Biochemist: The target is a peptidase M10 metallopeptidase domain-containing protein from an Acidobacteriota bacterium.

Target sequence: MLTLTLLLAGLAPAPVTLDVPIYLGADLSEDIVASALHETERIFESGGIALRFDLSPNGHSSPPLVTVVVLPRPARFKVYGCSRDRHDHRLGHTQLRARRITLWSEQLMRAVDGDWDRTELPDVDDHVYARALGRVLAHELGHALLGLNGHRDGGLMRSDFSHRSLTARGRRAFRLAEEDLQAIRDTLLDAVAKNKSAALRLLDGA

Starting nanobody: QVQLVESGGGLVQVGGSLRLSCVVSGSNFEYYEAGWYRQAPGKRREMVADITSVGTTYYAGSVKGRFTISRDNAKKTSYLQMNNVKPEDTGVYYCRLGVLRNYWGQGTQVTVSS

Structure prediction before any mutation:
């Protein structure tokens, strides 16, 4: 009896998995990308949310809840004199209706450097850059998964990130509130349930 | 250049155990997903187990509860512990490493004898 009780007490709920396709249109090394994605995974993992990035899809997965695109810089930067600094869009943005996150790799290099006025692209430490990239991606995933157009007072979903917070070794500034974690878990579980009939058809006779 | 070297394959009796190892060089292994796939004669290569960079594990339904994937980032090695093996586990086992693209080992033969 005690042995059975200890075995049952060792059963934790399995993490809820989200597959996230990523398309790279920027010249980033594989190690930088791997390190950035690891940072993003660490941010969500403590909340029981497992991210699985799909960089080489070769299966029959359900349609993704969100797709990530990494580009160097906005294509239409000067159409409206975009030097007016819309802070929320300088590093990345989430288009909820299109289910797409866009990240601006060169803008992030400027944020890591801390000097937005440089003419030339700055040379930044790869480890620091990857950390910052992963944190911005996590923030944009928060928008997509919460369906949130706005921001919170602090944590991962705050409205802006300083050079210091993006580059710091500690992740404390990038935690999700428990209520947001639960909302994300509920969203993912609902999506799995809605796709259950398609999976059952594949098992029964596809 | 990323290289993956499998070891530990061979002949094992039905119900027996075998441990496969995959040593990785040429990458920052700790940030990558690692996995094991297998291919039986006349069949497509199939996923057996995957482990993410943060340690989350995934298993094919046919091996769940019998096989365990693990990783040792200090040794840049992934492991597949195969317990209670069955004849249908026979095949060539390939280790996988990936994030942007997949890297594959050359494969190691596992043969389950009755």
């Amino acid at each position: 009896m005690l042995t059975l009780t200890l075995l049952l007490a060792g059963l934790a709920p399995a993490p809820v998995t989200l597959d996230v396709p990523i398309y790279l249109g920027a010249d980033l090394s594989e190690d930088i990308v791997a390190s950035a994605l690891h940072e993003t995974e660490r941010i969500f993992e403590s909340g029981g949310i497992a991210l699985r990035f799909d960089l080489s899809p070769n299966g029959h997965s359900s349609p993704p809840l969100v797709t990530v695109v990494v580009l160097p810089r906005p294509a239409r930067f000067k159409v409206y004199g975009c030097s007016r600094d819309r802070h929320d869009h300088r590093l990345g943005h989430t288009q909820l209706r299109a289910r797409r996150i866009t990240l601006w790799s060169e803008q992030l290099m400027r944020a890591v450097d801390g000097d937005w006025d440089r003419t030339e692209l700055p040379d930044v430490d790869d480890h620091v850059y990857a950390r910052a990239l992963g944190r911005v991606l996590a923030h944009e995933l928060g928008h997509a998964l919460l369906g949130l157009n706005g921001h919170r007072d602090g944590g991962l979903m705050r409205s802006d990130f300083s050079h210091r917070s993006l580059t710091a070794r500690g992740r404390r500034a990038f935690r999700l509130a428990e209520e947001d974690l639960q909302a994300i878990r509920d969203t993912l579980l609902d999506a799995v349930a809605k796709n259950k009939s398609a999976a059952l058809r594949l098992l029964d006779g596809a | 250049q990323v290289q993956l070297v499998e070891s530990g394959g061979g002949l094992v009796q039905v119900g027996g155990s075998l441990r496969l190892s995959c040593v990785v060089s040429g990458s920052n292994f700790e940030y990558y997903e690692a996995g094991w796939y297998r291919q039986a004669p006349g069949k497509r290569r199939e996923m057996v187990a995957d482990i993410t960079s943060v340690g989350t594990t995934y298993y094919a339904g046919s091996v769940k509860g019998r096989f365990t994937i693990s990783r040792d980032n200090a040794k840049k090695t992934s492991y597949l512990q195969m317990n209670n093996v069955k004849p249908e586990d026979t095949g060539v086992y390939y280790c996988r490493l990936g994030v942007l693209r997949n890297y594959w080992g050359q494969g190691t033969q596992v043969t389950v004898s009755s």

Structural biologist: All structures and outcomes here are model predictions, with no experimental test behind them.

Biochemist: Numbering the nanobody sequentially, we begin with threonine 56 to phenylalanine, tyrosine 59 to asparagine and leucine 100 to isoleucine. Thr56 grazes the target's Pro15 and Ala50, Tyr59 has no lasting contact, and Leu100 meets target Leu24, Glu30, Val33 and Leu55. Do these swaps make a better predicted binder?

Structural biologist: Yes, and this becomes the working design. Phe56 lies against target Pro15, Glu45, Ile49 and Ala50, Asn59 stays uninvolved, and Ile100 loses Leu55. Binder Asn28 also lets go of target Asp31. The ring covering a largely nonpolar patch may explain the gain, but three swaps share the credit.

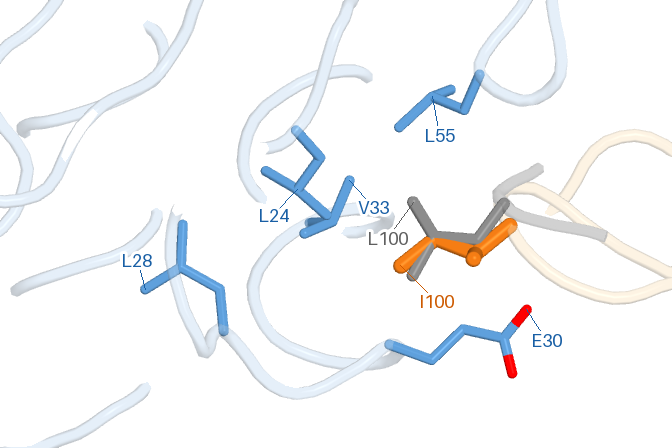
Leucine 100 to isoleucine near target Leu24, Glu30, Val33 and Leu55, with the old side chain gray, the new one orange and target residues blue. Dashes in these pictures mark polar contacts in a single prediction; the text goes by what most predictions agree on, which may be fewer bonds.

Biochemist: Next come tyrosine 32 to serine, phenylalanine 56 to threonine and valine 99 to asparagine. Tyr32 and Val99 both touch target Glu30 and Ala34, Tyr32 hydrogen-bonds to target Asp31, and Phe56 covers the Pro15 patch. Could this tighten the modelled hold?

Structural biologist: No, it is far looser, with no reliable placement. Each swap gives up hydrophobic surface, so the losses may add up.

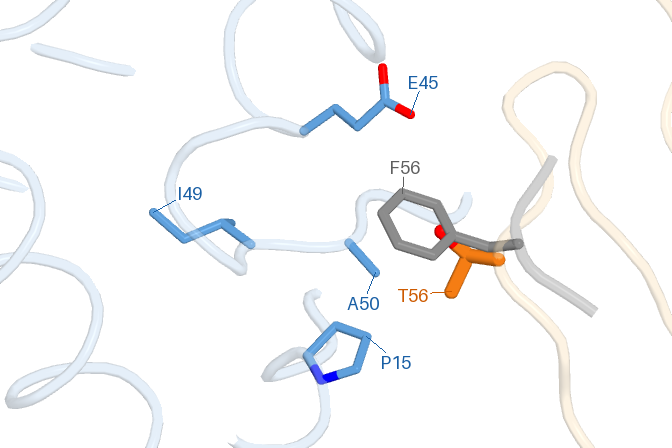
Phenylalanine 56 to threonine near target Pro15, Glu45, Ile49 and Ala50.

Biochemist: Take threonine 52 to aspartate, tyrosine 58 to glutamate and isoleucine 100 to valine. On the target, Thr52 brushes Glu41 and Leu51, Tyr58 touches Thr17 and Arg52, and Ile100 meets Leu24, Glu30 and Val33. Does predicted binding go up?

Structural biologist: No, it is much worse, and the complex is uncertain. Asp52 might repel target Glu41 while the other swaps thin the packing, but I can't separate them.

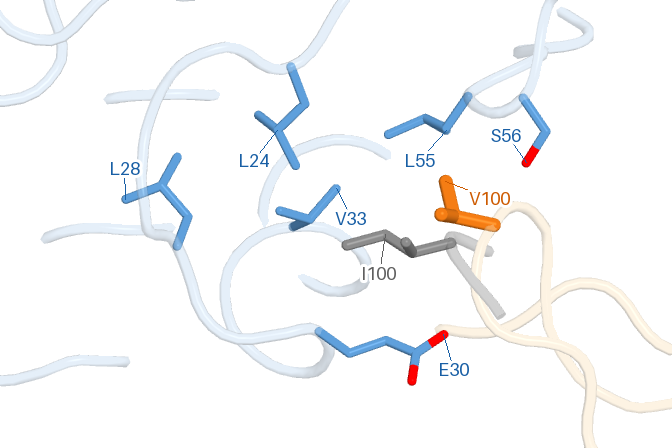
Isoleucine 100 to valine, overlaid on the earlier pose near target Leu24, Glu30 and Val33.

Biochemist: Now tyrosine 32 to isoleucine, aspartate 50 to asparagine and isoleucine 100 to glutamate. Tyr32 and Ile100 both touch target Glu30, and Asp50 forms a salt bridge with target Arg52. Is stronger binding expected than for the working design?

Structural biologist: No, predicted binding weakens greatly, leaving no trustworthy pose. Plausible causes include the lost ring, the neutralised salt bridge and a new acid beside target Glu30.

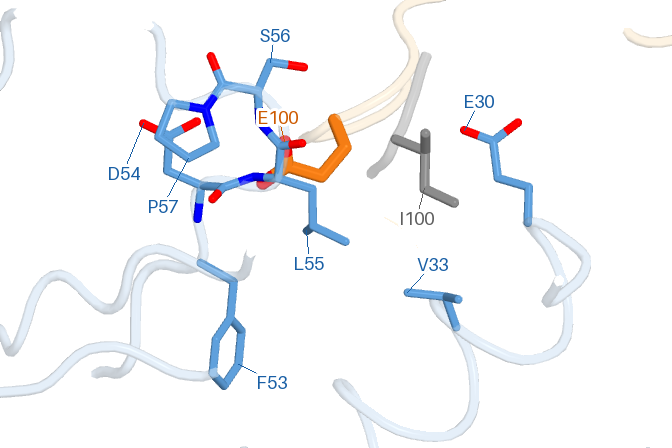
Isoleucine 100 to glutamate, overlaid on the earlier pose near target Glu30, Val33 and Leu55.

Biochemist: Binder Val54, in CDR2, rests against the target's helical Glu41, Arg42 and Glu45. How would you characterise valine 54 to isoleucine?

Structural biologist: Impaired binding, by prediction. Ile54 touches the same residues. Binder Val99 gains a backbone hydrogen bond to target Glu30, while Tyr58 loses its bond to target Thr17. Perhaps the extra bulk shifts the fit, though the contacts don't settle it.

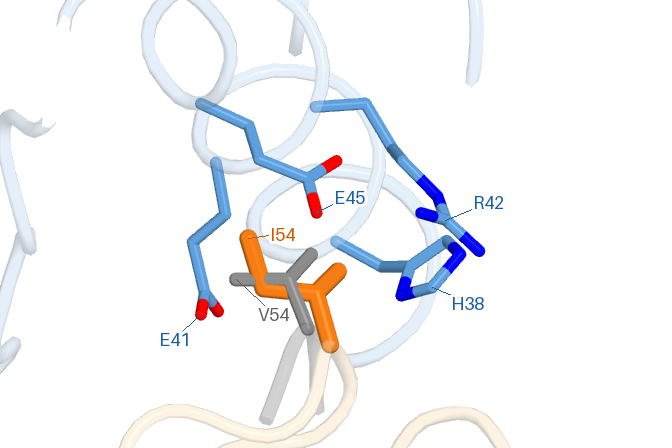
Valine 54 to isoleucine near target Glu41, Arg42 and Glu45.

Biochemist: With Val54 against those same charged residues, does valine 54 to threonine push computed affinity up or down?

Structural biologist: Far down. Thr54 hydrogen-bonds to target Glu41 and still touches Arg42, but loses Glu45, and binder Tyr58 again loses its hydrogen bond. This spot seems to favor nonpolar contact with the carbon stems of those charged side chains.

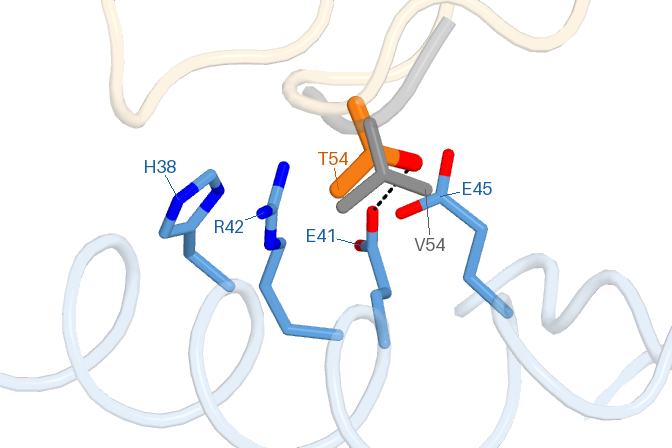
Valine 54 to threonine near target Glu41, Arg42 and Glu45.

Biochemist: Does valine 54 to proline, at that same helix contact, make a better predicted binder?

Structural biologist: No, a far worse one that the model can't place with confidence. Proline is small and nonpolar too, but its constrained backbone may distort the loop.

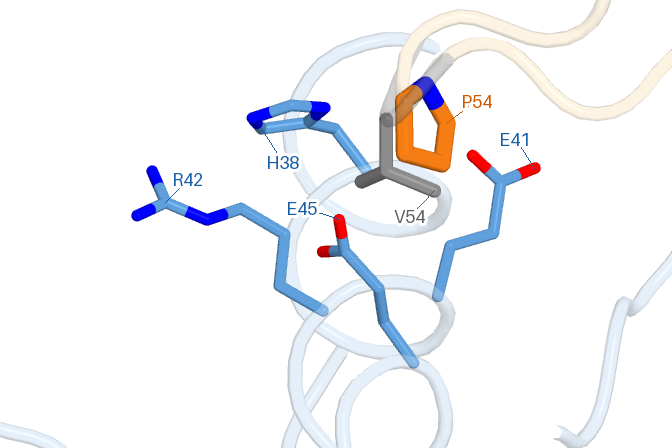
Valine 54 to proline near target Glu41, Arg42 and Glu45.

Biochemist: In CDR1, Tyr32 lies against target Glu30 and Ala34 and hydrogen-bonds to Asp31. Could tyrosine 32 to asparagine give a tighter modelled hold?

Structural biologist: No, a much looser one. Asn32 only skims target Ala34, and binder Val99, Ile100 and Arg101 each lose an interaction with target Glu30. I infer that the ring also helps seat CDR3.

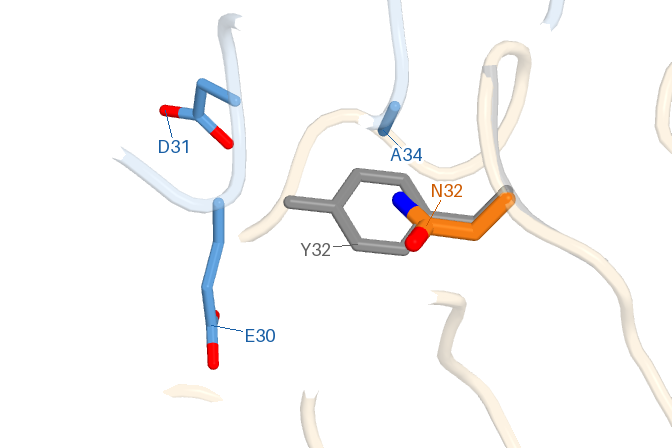
Tyrosine 32 to asparagine near target Glu30, Asp31 and Ala34.

Biochemist: Consider tyrosine 32 to serine, valine 54 to phenylalanine and tyrosine 58 to phenylalanine. Tyr32 and Val54 sit along the target helix, and Tyr58 hydrogen-bonds to target Thr17. Does predicted binding improve?

Structural biologist: No, it falls steeply, with no dependable docking. Earlier rounds make shrinking position 32 and enlarging 54 suspect, so this says little about 58.

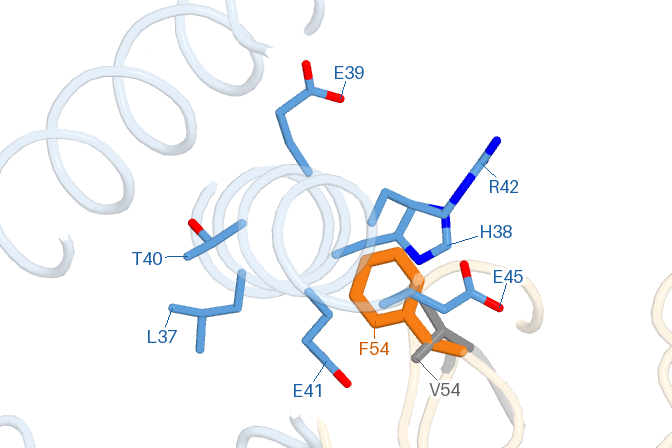
Valine 54 to phenylalanine, overlaid on the earlier pose near target His38, Glu41, Arg42 and Glu45.

Biochemist: Then glutamate 33 to aspartate, phenylalanine 56 to tryptophan and glycine 98 to aspartate. Glu33 pairs with target Arg52, Phe56 touches target Pro15, Glu45, Ile49 and Ala50, and Gly98 has no regular partner. Does stronger computed binding result?

Structural biologist: No, it weakens sharply, and the pose is unresolved. The shorter acid may not reach, tryptophan may crowd the patch, or CDR3 may need its glycine.

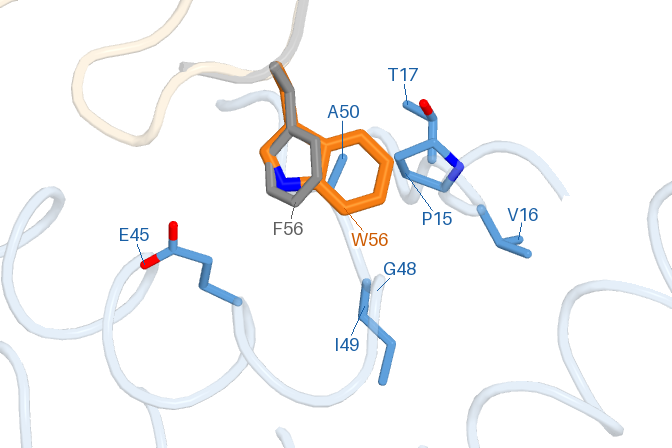
Phenylalanine 56 to tryptophan, overlaid on the earlier pose near target Pro15, Glu45, Ile49 and Ala50.

Biochemist: Binder Ser53 hydrogen-bonds to target His38 and Glu41. What is the outcome of serine 53 to glutamate?

Structural biologist: Severely impaired predicted binding, without a credible arrangement. Glutamate removes the hydroxyl and probably pushes a longer, negative side chain toward target Glu41.

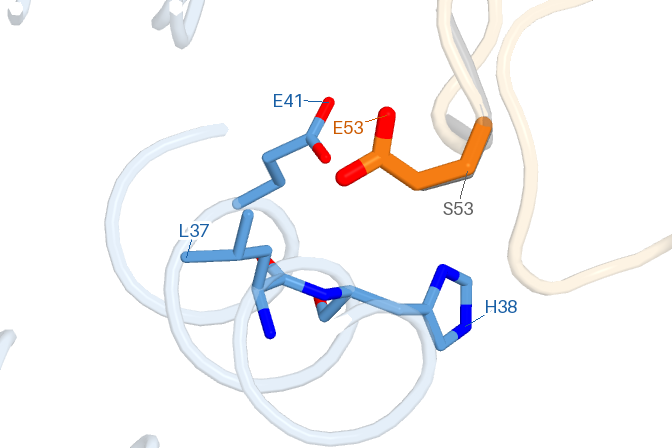
Serine 53 to glutamate, overlaid on the earlier pose near target Leu37, His38 and Glu41.

Biochemist: In CDR3, Ile100 touches target Leu24, Glu30 and Val33, with a backbone hydrogen bond to Glu30. Does isoleucine 100 to leucine move expected affinity up or down?

Structural biologist: Neither, it seems, so Ile100 stays. Leu100 regains target Leu55 but lacks that hydrogen bond. Either hydrophobic shape appears acceptable, which points to the other swaps, probably Phe56, for the first round's gain.

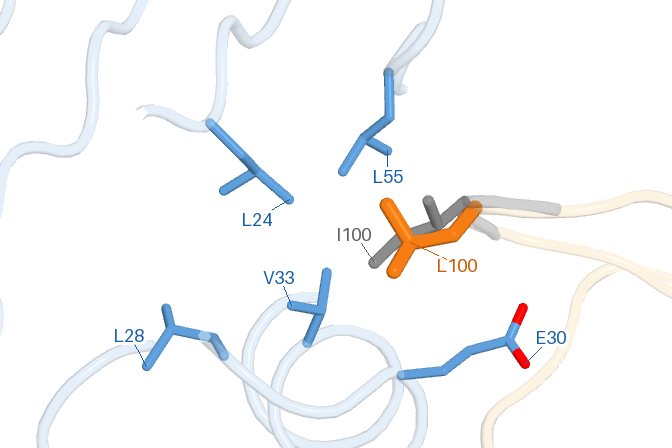
Isoleucine 100 to leucine near target Leu24, Glu30, Val33 and Leu55.

Biochemist: Binder Tyr31 lies across target Ala34, Ser35 and His38. Does tyrosine 31 to glycine make a better predicted binder?

Structural biologist: No, a far worse one, with its position on the target in doubt. Losing the side chain likely uncovers that stretch of helix and may loosen CDR1.

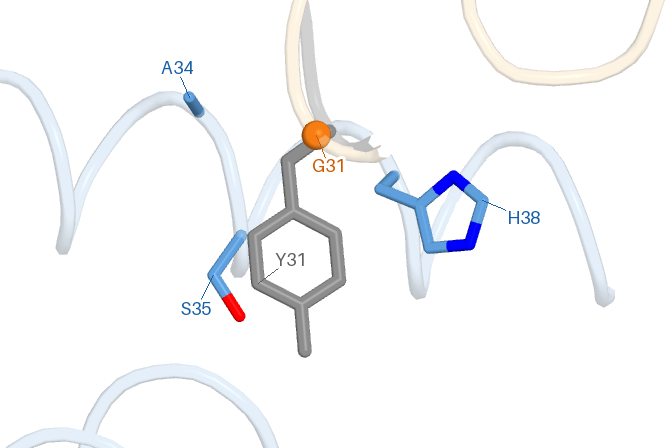
Tyrosine 31 to glycine, overlaid on the earlier pose near target Ala34, Ser35 and His38.

Biochemist: Binder Tyr58 touches Thr17 and Arg52 on the target's strands, hydrogen-bonding to Thr17. Could tyrosine 58 to phenylalanine alone tighten the modelled hold?

Structural biologist: Yes, and it joins the working design. Phe58 keeps both contacts without the hydrogen bond, and binder Phe56 now also reaches target Gly48. That comes despite Ile100 losing its backbone bond and binder Arg96 approaching the like-charged target Arg52. The ring apparently matters more than the hydroxyl, whose removal may let it settle better.

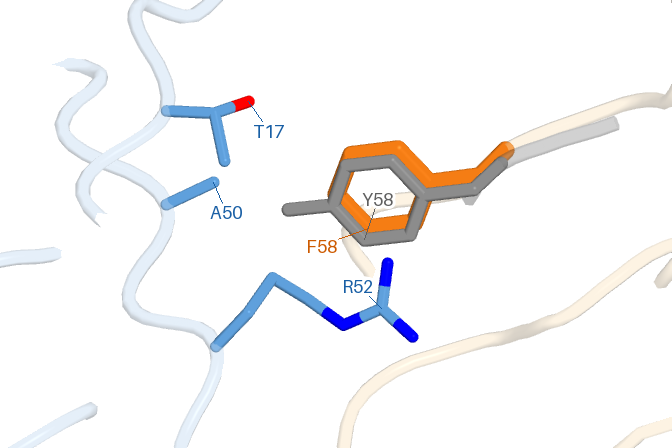
Tyrosine 58 to phenylalanine near target Thr17, Ala50 and Arg52.

Biochemist: Take the binder's glutamate 30 to proline, phenylalanine 58 to isoleucine and valine 99 to isoleucine. Binder Glu30 grazes target His38, Phe58 touches target Thr17 and Arg52, and Val99 meets target Glu30 and Ala34. Does predicted binding go up?

Structural biologist: No, it is worse, so none is kept. Pro30 still only grazes His38, Ile58 loses Thr17, and Ile99 trades target Glu30 for Leu37 and Leu55. Losing the flat ring may contribute, but no swap is isolated.

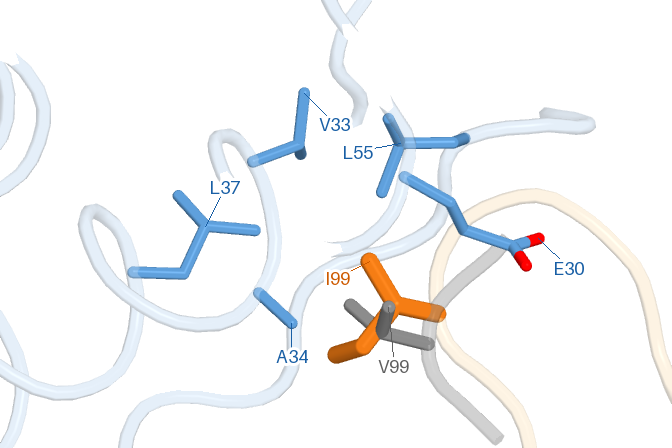
Valine 99 to isoleucine near target Glu30, Ala34, Leu37 and Leu55.

Biochemist: Which design comes out best overall?

Structural biologist: The one carrying Phe56, Phe58, Asn59 and Ile100. It is predicted to bind far better than the start, with a confidently modelled interface.

Final nanobody: QVQLVESGGGLVQVGGSLRLSCVVSGSNFEYYEAGWYRQAPGKRREMVADITSVGFTFNAGSVKGRFTISRDNAKKTSYLQMNNVKPEDTGVYYCRLGVIRNYWGQGTQVTVSS

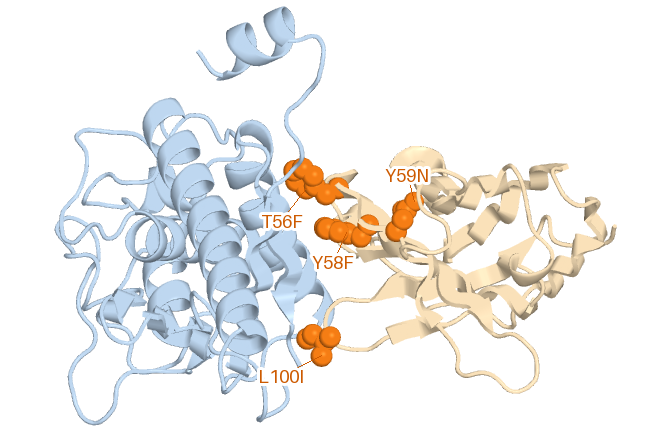
The final complex, with the target pale blue, the binder pale orange and side chains that differ from the start as orange spheres.

Biochemist: So what does this target want from a binder?

Structural biologist: Along the target helix, the predictions favor tyrosines at binder positions 31 and 32, a small hydrogen-bonding serine at 53 and a compact, nonpolar valine at 54. Toward the strands, they favor phenylalanine at 58 and probably 56. Binder Glu33 and Asp50 pair with target Arg52, though neither is varied alone. In CDR3, isoleucine or leucine suits 100, while Val99, Arg101 and Tyr103 surround target Glu30.

The predictions argue against stripping the CDR1 rings, putting extra bulk, polarity or proline at 54, and placing acids near target Glu41 or, less certainly, Glu30. Even on this charged surface, close-fitting nonpolar contact can count for more than an additional hydrogen bond.